# A minibinder against bacterial ribosomal protein bS16

A lone glutamate interrupts a run of alanines near the C terminus of the target, protein bS16 of the bacterial small ribosomal subunit. Facing it is a helical minibinder of 81 residues. All structures here are computed, and every verdict on binding rests on prediction rather than measurement.

Target sequence: MAVSIRLRREGAKNNPYYKIVVASKQGKRDGKFIEQVGTYDPKKKDNNFNLKLDRVNYWLGCGAQPSDTVASFVKTARKTAEAAAAAAVSS

Starting binder: SNLTEPERIEALMTALINRIAFGTPLNQRHLRFLAERVRDMSEGKVKRLARAVAEKLGFDRAEEIADKLYERVMEALRAMQ

The predicted pose of the binder on its target:
């Protein structure tokens, strides 16, 4: 079974809001999904997405394919961990 | 930076464990610094801390990952003597 991790539209017109979901690659973008693993609010300036990293890591280990946007969010979350480690060696 | 020693160790373990889990090379500066911070801890304590971090990150292989990190820590300590 081919699965992806992608955005699912939730907000009203002119008020975008997204769930980050694991879903079949064959299904509709805004249709049924297997599991919610985060949220994304593009109206926020800072901290505008949230990942349940434990669930994302699980599904990536299963071979789930992240969309370009989700891949970018994962990369940002990894940068945060690397930055925390860098701060830890600087003090 | 106002990191406590436990927060410092957790930050270093988090980055290194992610790299172990995804099969990318470890950052050697981070590894050496962690090794210096845990050198006086027992093997059991180091592994318990590493396992807790791996579990928090969602990795099913948390014990295996913790064992691998500990082996790399010991290798780094040997190299620094």
């Amino acid at each position: 079974m081919a699965v992806s991790i992608r955005l699912r539209r939730e907000g009203a017109k002119n008020n975008p809001y997204y769930k980050i979901v694991v879903a079949s690659k064959q299904g509709k973008r805004d249709g049924k999904f297997i599991e919610q693993v985060g949220t994304y609010d593009p109206k926020k300036k800072d901290n505008n997405f949230n990942l349940k990293l434990d669930r994302v890591n699980y599904w990536l280990g299963c071979g789930a394919q992240p969309s370009d946007t989700v891949a970018s969010f994962v990369k940002t979350a990894r940068k945060t961990a690397e930055a925390a480690a860098a701060a830890a060696v600087s003090s | 930076s106002n990191l406590t020693e436990p927060e410092r160790i957790e930050a270093l373990m988090t980055a290194l464990i992610n790299r172990i889990a995804f099969g990318t090379p470890l950052n050697q500066r981070h590894l050496r610094f962690l090794a210096e911070r845990v050198r006086d801890m027992s093997e059991g304590k180091v592994k318990r801390l590493a396992r807790a971090v791996a579990e928090k990150l969602g990795f099913d292989r948390a014990e295996e990952i913790a064992d691998k990190l500990y082996e790399r820590v010991m290798e780094a300590l040997r190299a620094m003597q």

At the outset, binder helices 1 and 2 meet the target's alanine-rich helix, while the end of helix 3 and the following loop lie against target Asn57 and Tyr58. Each step mutates the baseline, the best binder so far, and is judged against it.

Step 1. Two mutations fall in helix 1: p.Ala15Ser, where alanine grazes target Ala81, Glu82 and Ala85, and p.Phe22His, where phenylalanine just reaches target Asn57. The pair is predicted to be harmful and is dropped. No reliable pose emerges. Added polarity may suit this face poorly, but neither mutation can be singled out.

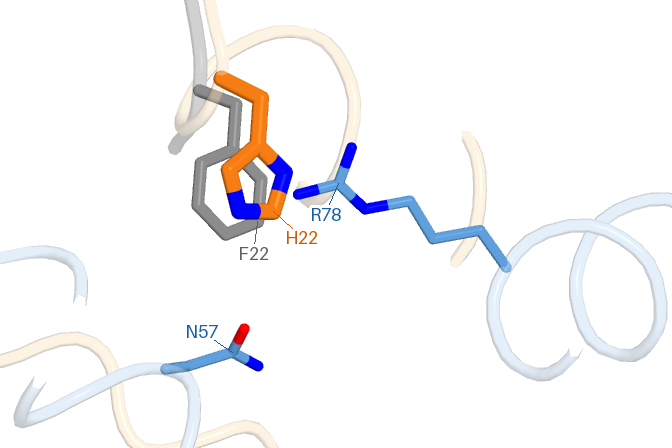
The mutation p.Phe22His near target Asn57 and Arg78, with the old side chain gray, the new one orange and target residues blue. Only one of the repeated predictions is pictured each time, with dashes for its possible hydrogen bonds; some don't hold up in repeat predictions, and the text doesn't count them.

Step 2. In helix 1, p.Arg8Phe replaces an arginine that lies against target Ala88 and hydrogen-bonds to its backbone and to Ser91. In helix 3, p.Leu57Met alters a residue whose backbone bonds to target Asn57. The prediction is that they are harmful, so the baseline stays. The variant cannot be placed with confidence. One possible cause is that a phenyl ring cannot supply arginine's hydrogen bonds.

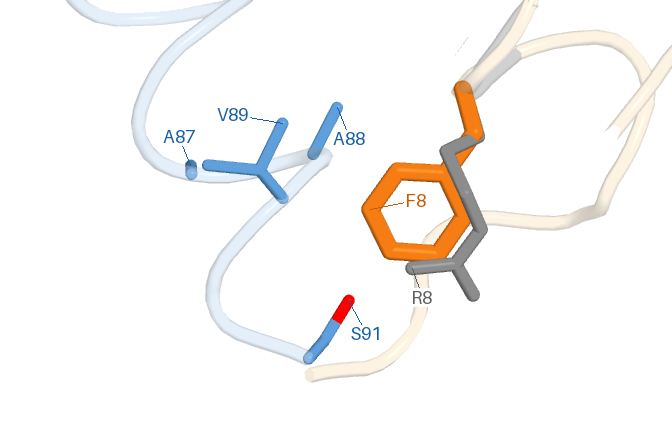
The mutation p.Arg8Phe near target Ala87, Ala88, Val89 and Ser91.

Step 3. The same arginine, bonded to target Ala88 and Ser91, undergoes p.Arg8Lys, while p.Leu12Ile changes its helix 1 neighbor, which rests on target Ala85 and Ala88. These are predicted to be harmless but bring no gain, and are not kept. Lys8 touches target Ala88 and still bonds to Ser91, and Ile12 adds target Val89 to leucine's contacts. Conserved charge and hydrophobic bulk probably explain the tolerance.

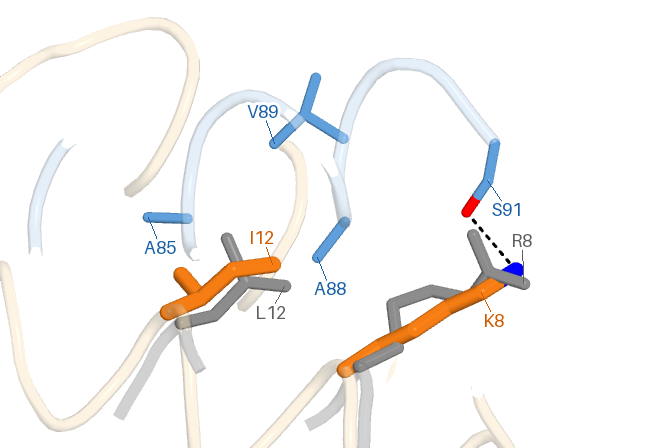
The mutations p.Leu12Ile and p.Arg8Lys with target Ala85, Ala88, Val89 and Ser91.

Step 4. On its own, p.Phe22Leu removes the ring that brushes target Asn57. It is predicted to be neutral, leaving the baseline in place. Leu22 settles against target Leu53 and Arg78 and makes a backbone hydrogen bond to Asn57. The contacts do not explain why this brings no advantage.

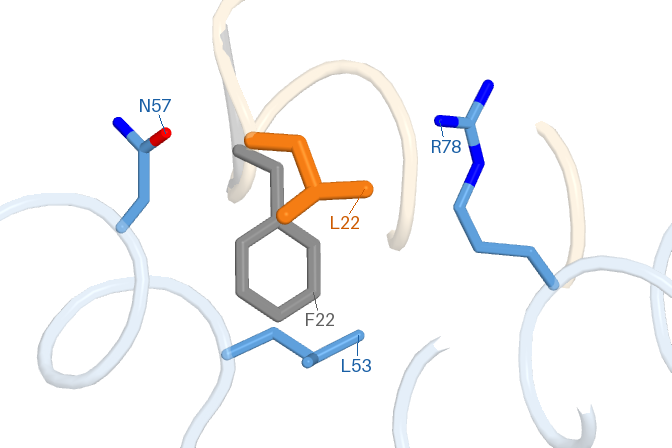
The mutation p.Phe22Leu among target Leu53, Asn57 and Arg78.

Step 5. The helix 1 arginine that forms a salt bridge with target Glu82 undergoes p.Arg19His, and the helix 2 arginine touching target Val89 undergoes p.Arg29Phe. Together they are predicted to be harmful and are discarded. The pose is uncertain, but histidine, being shorter and mostly uncharged, is unlikely to sustain the salt bridge.

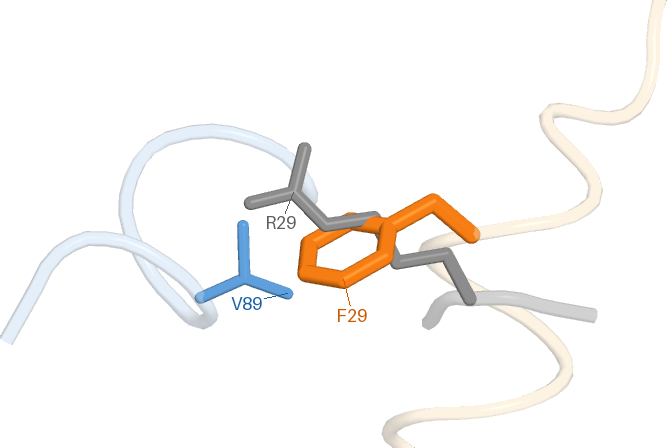
The mutation p.Arg29Phe beside target Val89.

Step 6. Here p.Ala15Val enlarges the residue skimming target Ala81, Glu82 and Ala85, and p.Leu57Ile changes the one whose backbone bonds to target Asn57. Predicted to be harmful, the combination is set aside, and it yields no dependable model of the complex. Both new side chains branch at the beta carbon, which may sit badly in their helices.

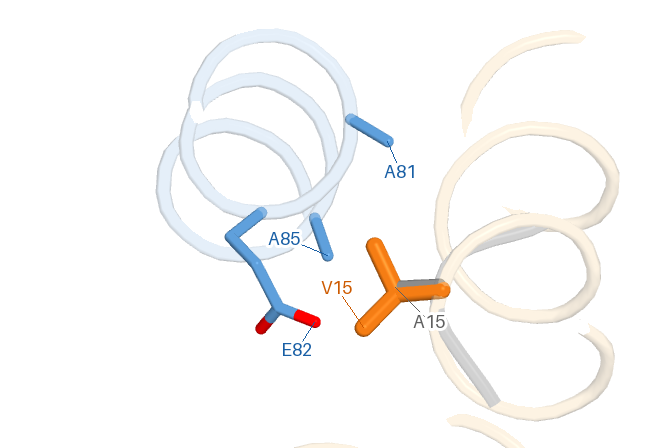
The mutation p.Ala15Val facing target Ala81, Glu82 and Ala85.

Step 7. At the N terminus, which has no stable target contact, p.Ser1His accompanies p.Arg19Tyr at the partner of target Glu82. A harmful effect is predicted, and neither is retained. Although the binding geometry is unresolved, a second setback on replacing Arg19 suggests that its positive charge matters.

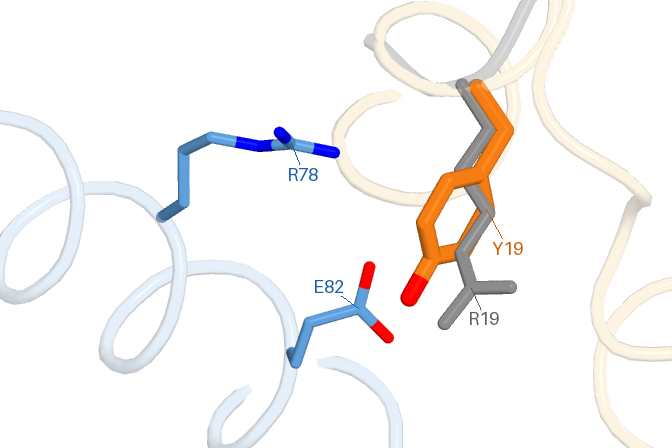
The mutation p.Arg19Tyr near target Arg78 and Glu82.

Step 8. The single mutation p.Ala11Ile enlarges a helix 1 residue resting on target Ala84. It is predicted to be helpful and enters the baseline. Ile11 covers target Ala84 and Ala85, while binder Leu12 shifts from target Ala88 to Val89. Alanines project very little from a helix, so a larger aliphatic partner probably buries their surface more fully.

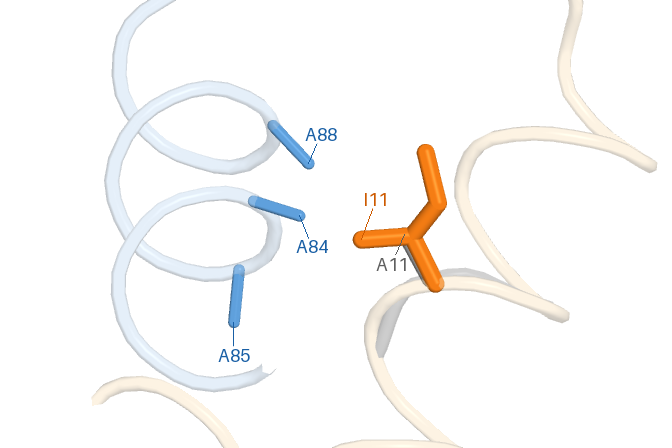
The mutation p.Ala11Ile opposite target Ala84, Ala85 and Ala88.

Step 9. In the loop after helix 3, p.Arg61Tyr replaces a residue with no persistent target contact. The mutation is predicted to be very harmful and is rejected. No trustworthy pose results, and direct contacts do not account for the loss. Longer-range electrostatics or the shape of the loop could be involved.

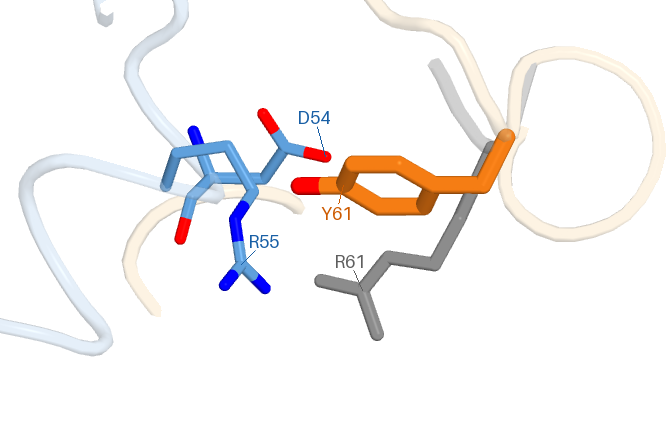
The mutation p.Arg61Tyr with target Asp54 and Arg55.

Step 10. The mutation p.Phe22Tyr adds a hydroxyl to a ring that now rests on target Leu60 and Arg78, and p.Asp60Pro replaces a loop residue currently without a steady partner. The pair is predicted to be very helpful, and both are carried forward. Tyr22 hydrogen-bonds to target Asn57 and lies against Leu60, Val74 and Arg78, while Pro60 meets target Tyr58 and Gly61. Proline may stiffen the loop and offer the target's tyrosine a nonpolar surface, though this step cannot divide the credit.

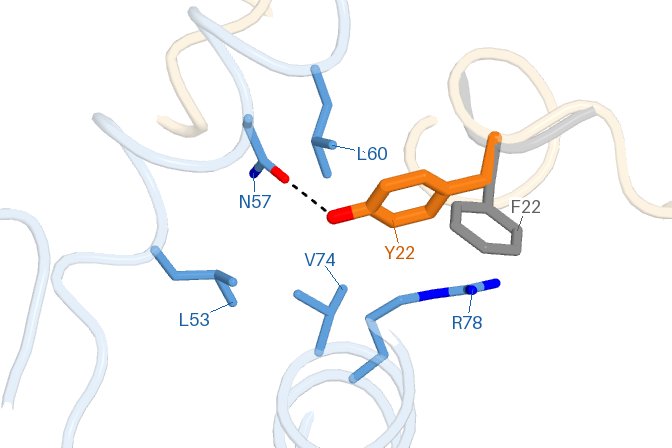
The mutation p.Phe22Tyr among target Leu53, Asn57, Leu60, Val74 and Arg78.

Step 11. In helix 1, p.Thr14Ile changes a residue in glancing contact with target Ala81, while p.Phe59Leu removes a loop ring lying on target Asn57. Their predicted effect is strongly harmful, and the baseline stands. With no secure pose, the cause is conjectural: leucine may cover the asparagine less well than a flat ring, or isoleucine may disturb the seating of helix 1.

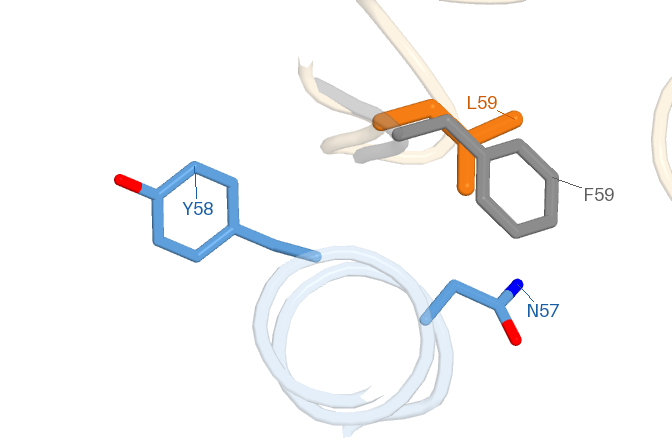
The mutation p.Phe59Leu beside target Asn57 and Tyr58.

Step 12. The residue whose backbone bonds to target Asn57 undergoes p.Leu57Asn, together with p.Arg78Lys at a position in binder helix 4 that lacks a stable target contact. The pair is predicted to be harmless, with no benefit, and is not adopted. Binder Asn57 keeps the bond and Lys78 remains unengaged. Because this bond uses the main chain, it apparently does not require leucine.

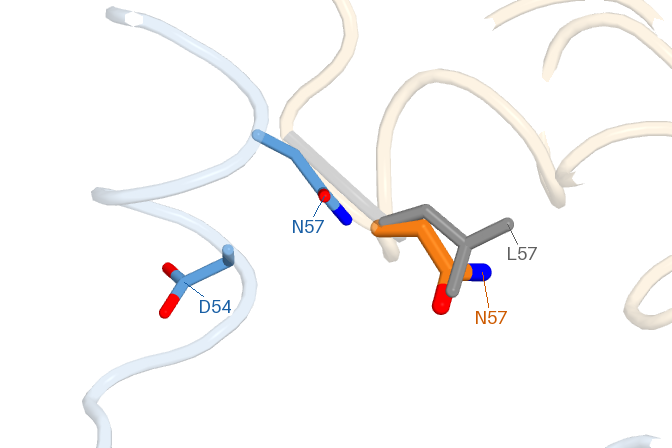
The mutation p.Leu57Asn near target Asp54 and Asn57.

Step 13. At the unengaged N terminus, p.Ser1His is paired with p.Ala15Leu, where alanine lightly touches target Ala81, Glu82 and Ala85. They are predicted to be helpful, and both join the baseline. Leu15 fits against target Glu82, Ala85 and Ala86. Binder Arg8 moves its hydrogen bond from the backbone of target Ala88 to that of Val89, and Ile11 trades target Ala84 for Val89. Binder Tyr22 gains a bond to target Arg78, while Leu3 leaves target Ala88. Since His1 makes no steady contact, leucine is the likelier contributor, offering more reach than serine or valine without beta branching.

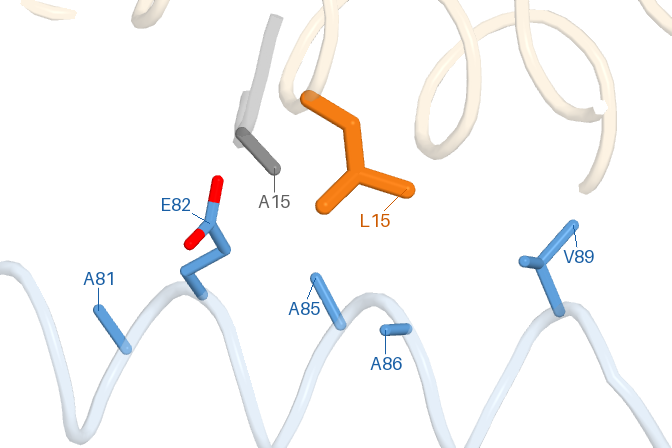
The mutation p.Ala15Leu facing target Ala81, Glu82, Ala85, Ala86 and Val89.

Step 14. The mutation p.Arg8Met replaces the arginine bonded to the backbone of target Val89, and p.Leu57Val alters the backbone partner of target Asn57. The result is predicted to be harmful, so neither is kept. Met8 touches target Val89 without a hydrogen bond. Val57 preserves its own bond, but neighboring Gly58 loses a main-chain bond to target Tyr58. Either missing bond could contribute.

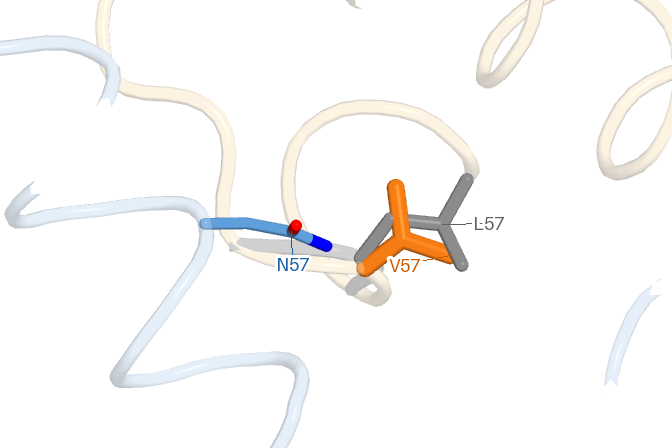
The mutation p.Leu57Val beside target Asn57.

Step 15. Here p.Arg19His, at the salt bridge to target Glu82, is combined with p.Leu57Gln, at the backbone bond to target Asn57. Predicted to be severely harmful, they are discarded. The complex has no convincing pose. Loss of the charge pair fits the earlier Arg19 variants, although glutamine may share the blame.

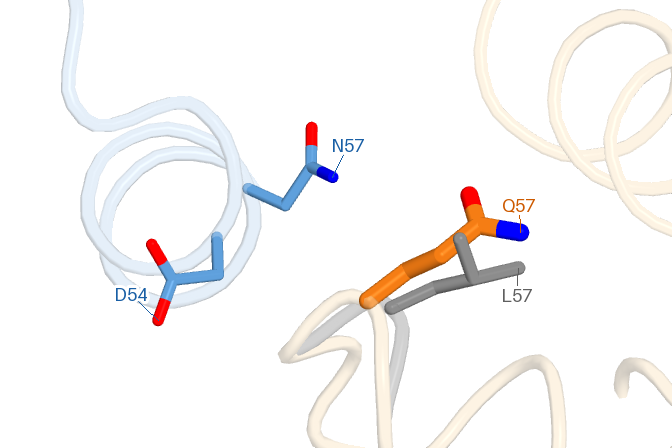
The mutation p.Leu57Gln near target Asp54 and Asn57.

Step 16. In helix 1, p.Ile11Phe changes the residue on target Ala85 and Val89, and p.Tyr22Phe changes the one that touches and hydrogen-bonds to target Arg78. A very harmful effect is predicted, and the baseline holds. Phe11 keeps isoleucine's partners and adds target Ala88, which binder Leu3 also regains. Phe22 stays against target Arg78 without the bond. The cost may lie in that lost bond or in the fit of a bulky ring at position 11.

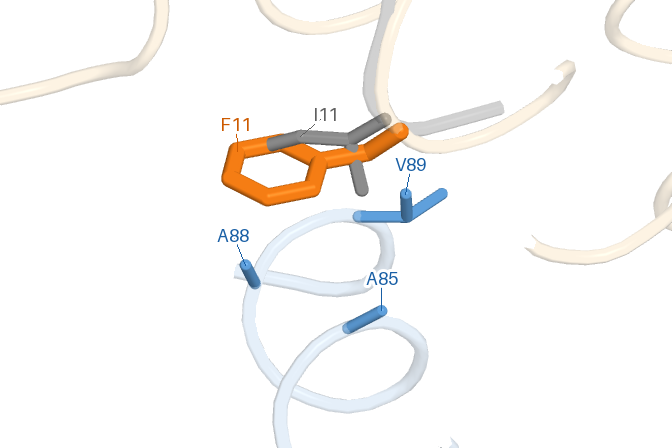
The mutation p.Ile11Phe opposite target Ala85, Ala88 and Val89.

Step 17. Where helix 3 runs into the loop, p.Leu57Ala and p.Gly58Asp change residues whose backbones bond to target Asn57 and Tyr58, respectively. The pair is predicted to be highly harmful and is dropped. Its placement on the target is uncertain. Glycine may permit a turn that aspartate strains, and the new charge might be repelled by target Asp54, but an effect of the alanine cannot be excluded.

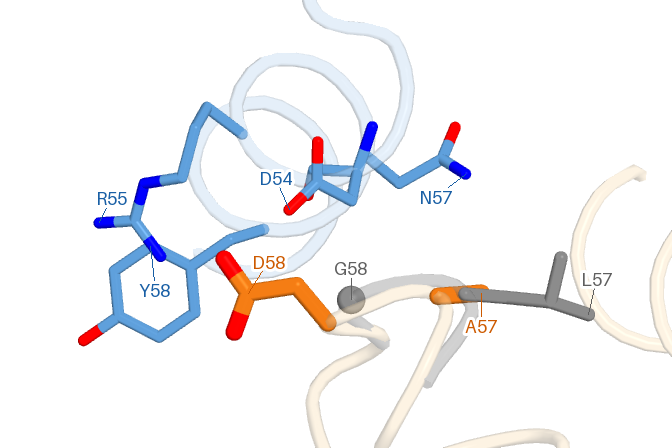
The mutations p.Gly58Asp and p.Leu57Ala with target Asp54, Arg55, Asn57 and Tyr58.

Step 18. The mutation p.Ile17Val shortens a helix 1 residue with no regular target contact, while p.Tyr22Phe removes the hydroxyl from the partner of target Arg78. Together they are predicted to be harmless, and the baseline is unchanged. Val17 stays unengaged, and Phe22 rests on the arginine without a hydrogen bond. The hydroxyl thus seems dispensable here, which points to p.Ile11Phe as the main liability in step 16.

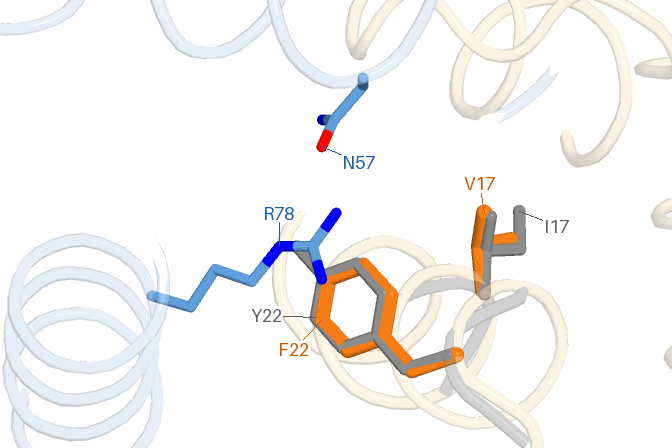
The mutations p.Tyr22Phe and p.Ile17Val with target Asn57 and Arg78.

The best design overall is the baseline from step 13, carrying p.Ser1His, p.Ala11Ile, p.Ala15Leu, p.Phe22Tyr and p.Asp60Pro. Its interface is modelled with confidence and is predicted to be far better than that of the start.

Final binder: HNLTEPERIEILMTLLINRIAYGTPLNQRHLRFLAERVRDMSEGKVKRLARAVAEKLGFPRAEEIADKLYERVMEALRAMQ

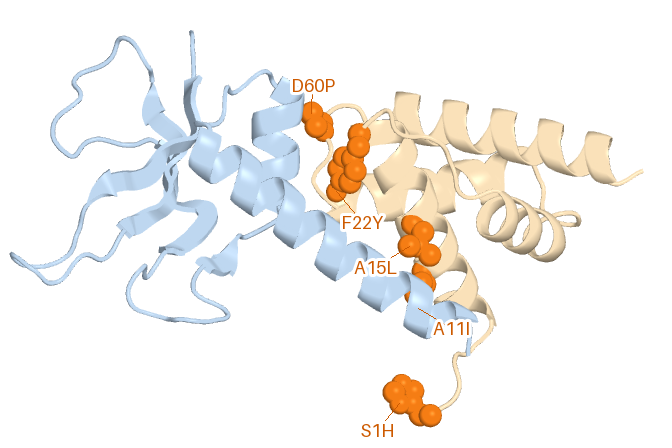
The whole final complex, with the target pale blue, the binder pale orange and side chains that differ from the start as orange spheres.

Along the target's alanine-rich helix, the predictions favor aliphatic side chains at binder positions 11, 12 and 15, with Ile11 the only gain isolated by a single mutation. Flanking them, they favor Arg19 opposite target Glu82 and a hydrogen-bond donor, arginine or lysine, at position 8. Position 22 accepts a large, mostly nonpolar side chain against target Arg78. At target Asn57 and Tyr58, the preferred arrangement combines backbone bonds from binder Leu57 and Gly58 with the rings of Phe59 and Pro60, the latter also reaching target Gly61 and Cys62.

The predictions disfavor tyrosine in place of binder Arg61. On the less direct evidence of paired mutations, they also argue against losing Arg19, placing a nonpolar residue at position 8, an aromatic ring at 11, serine or valine at 15, or a beta-branched residue at 57, and replacing Gly58 or Phe59.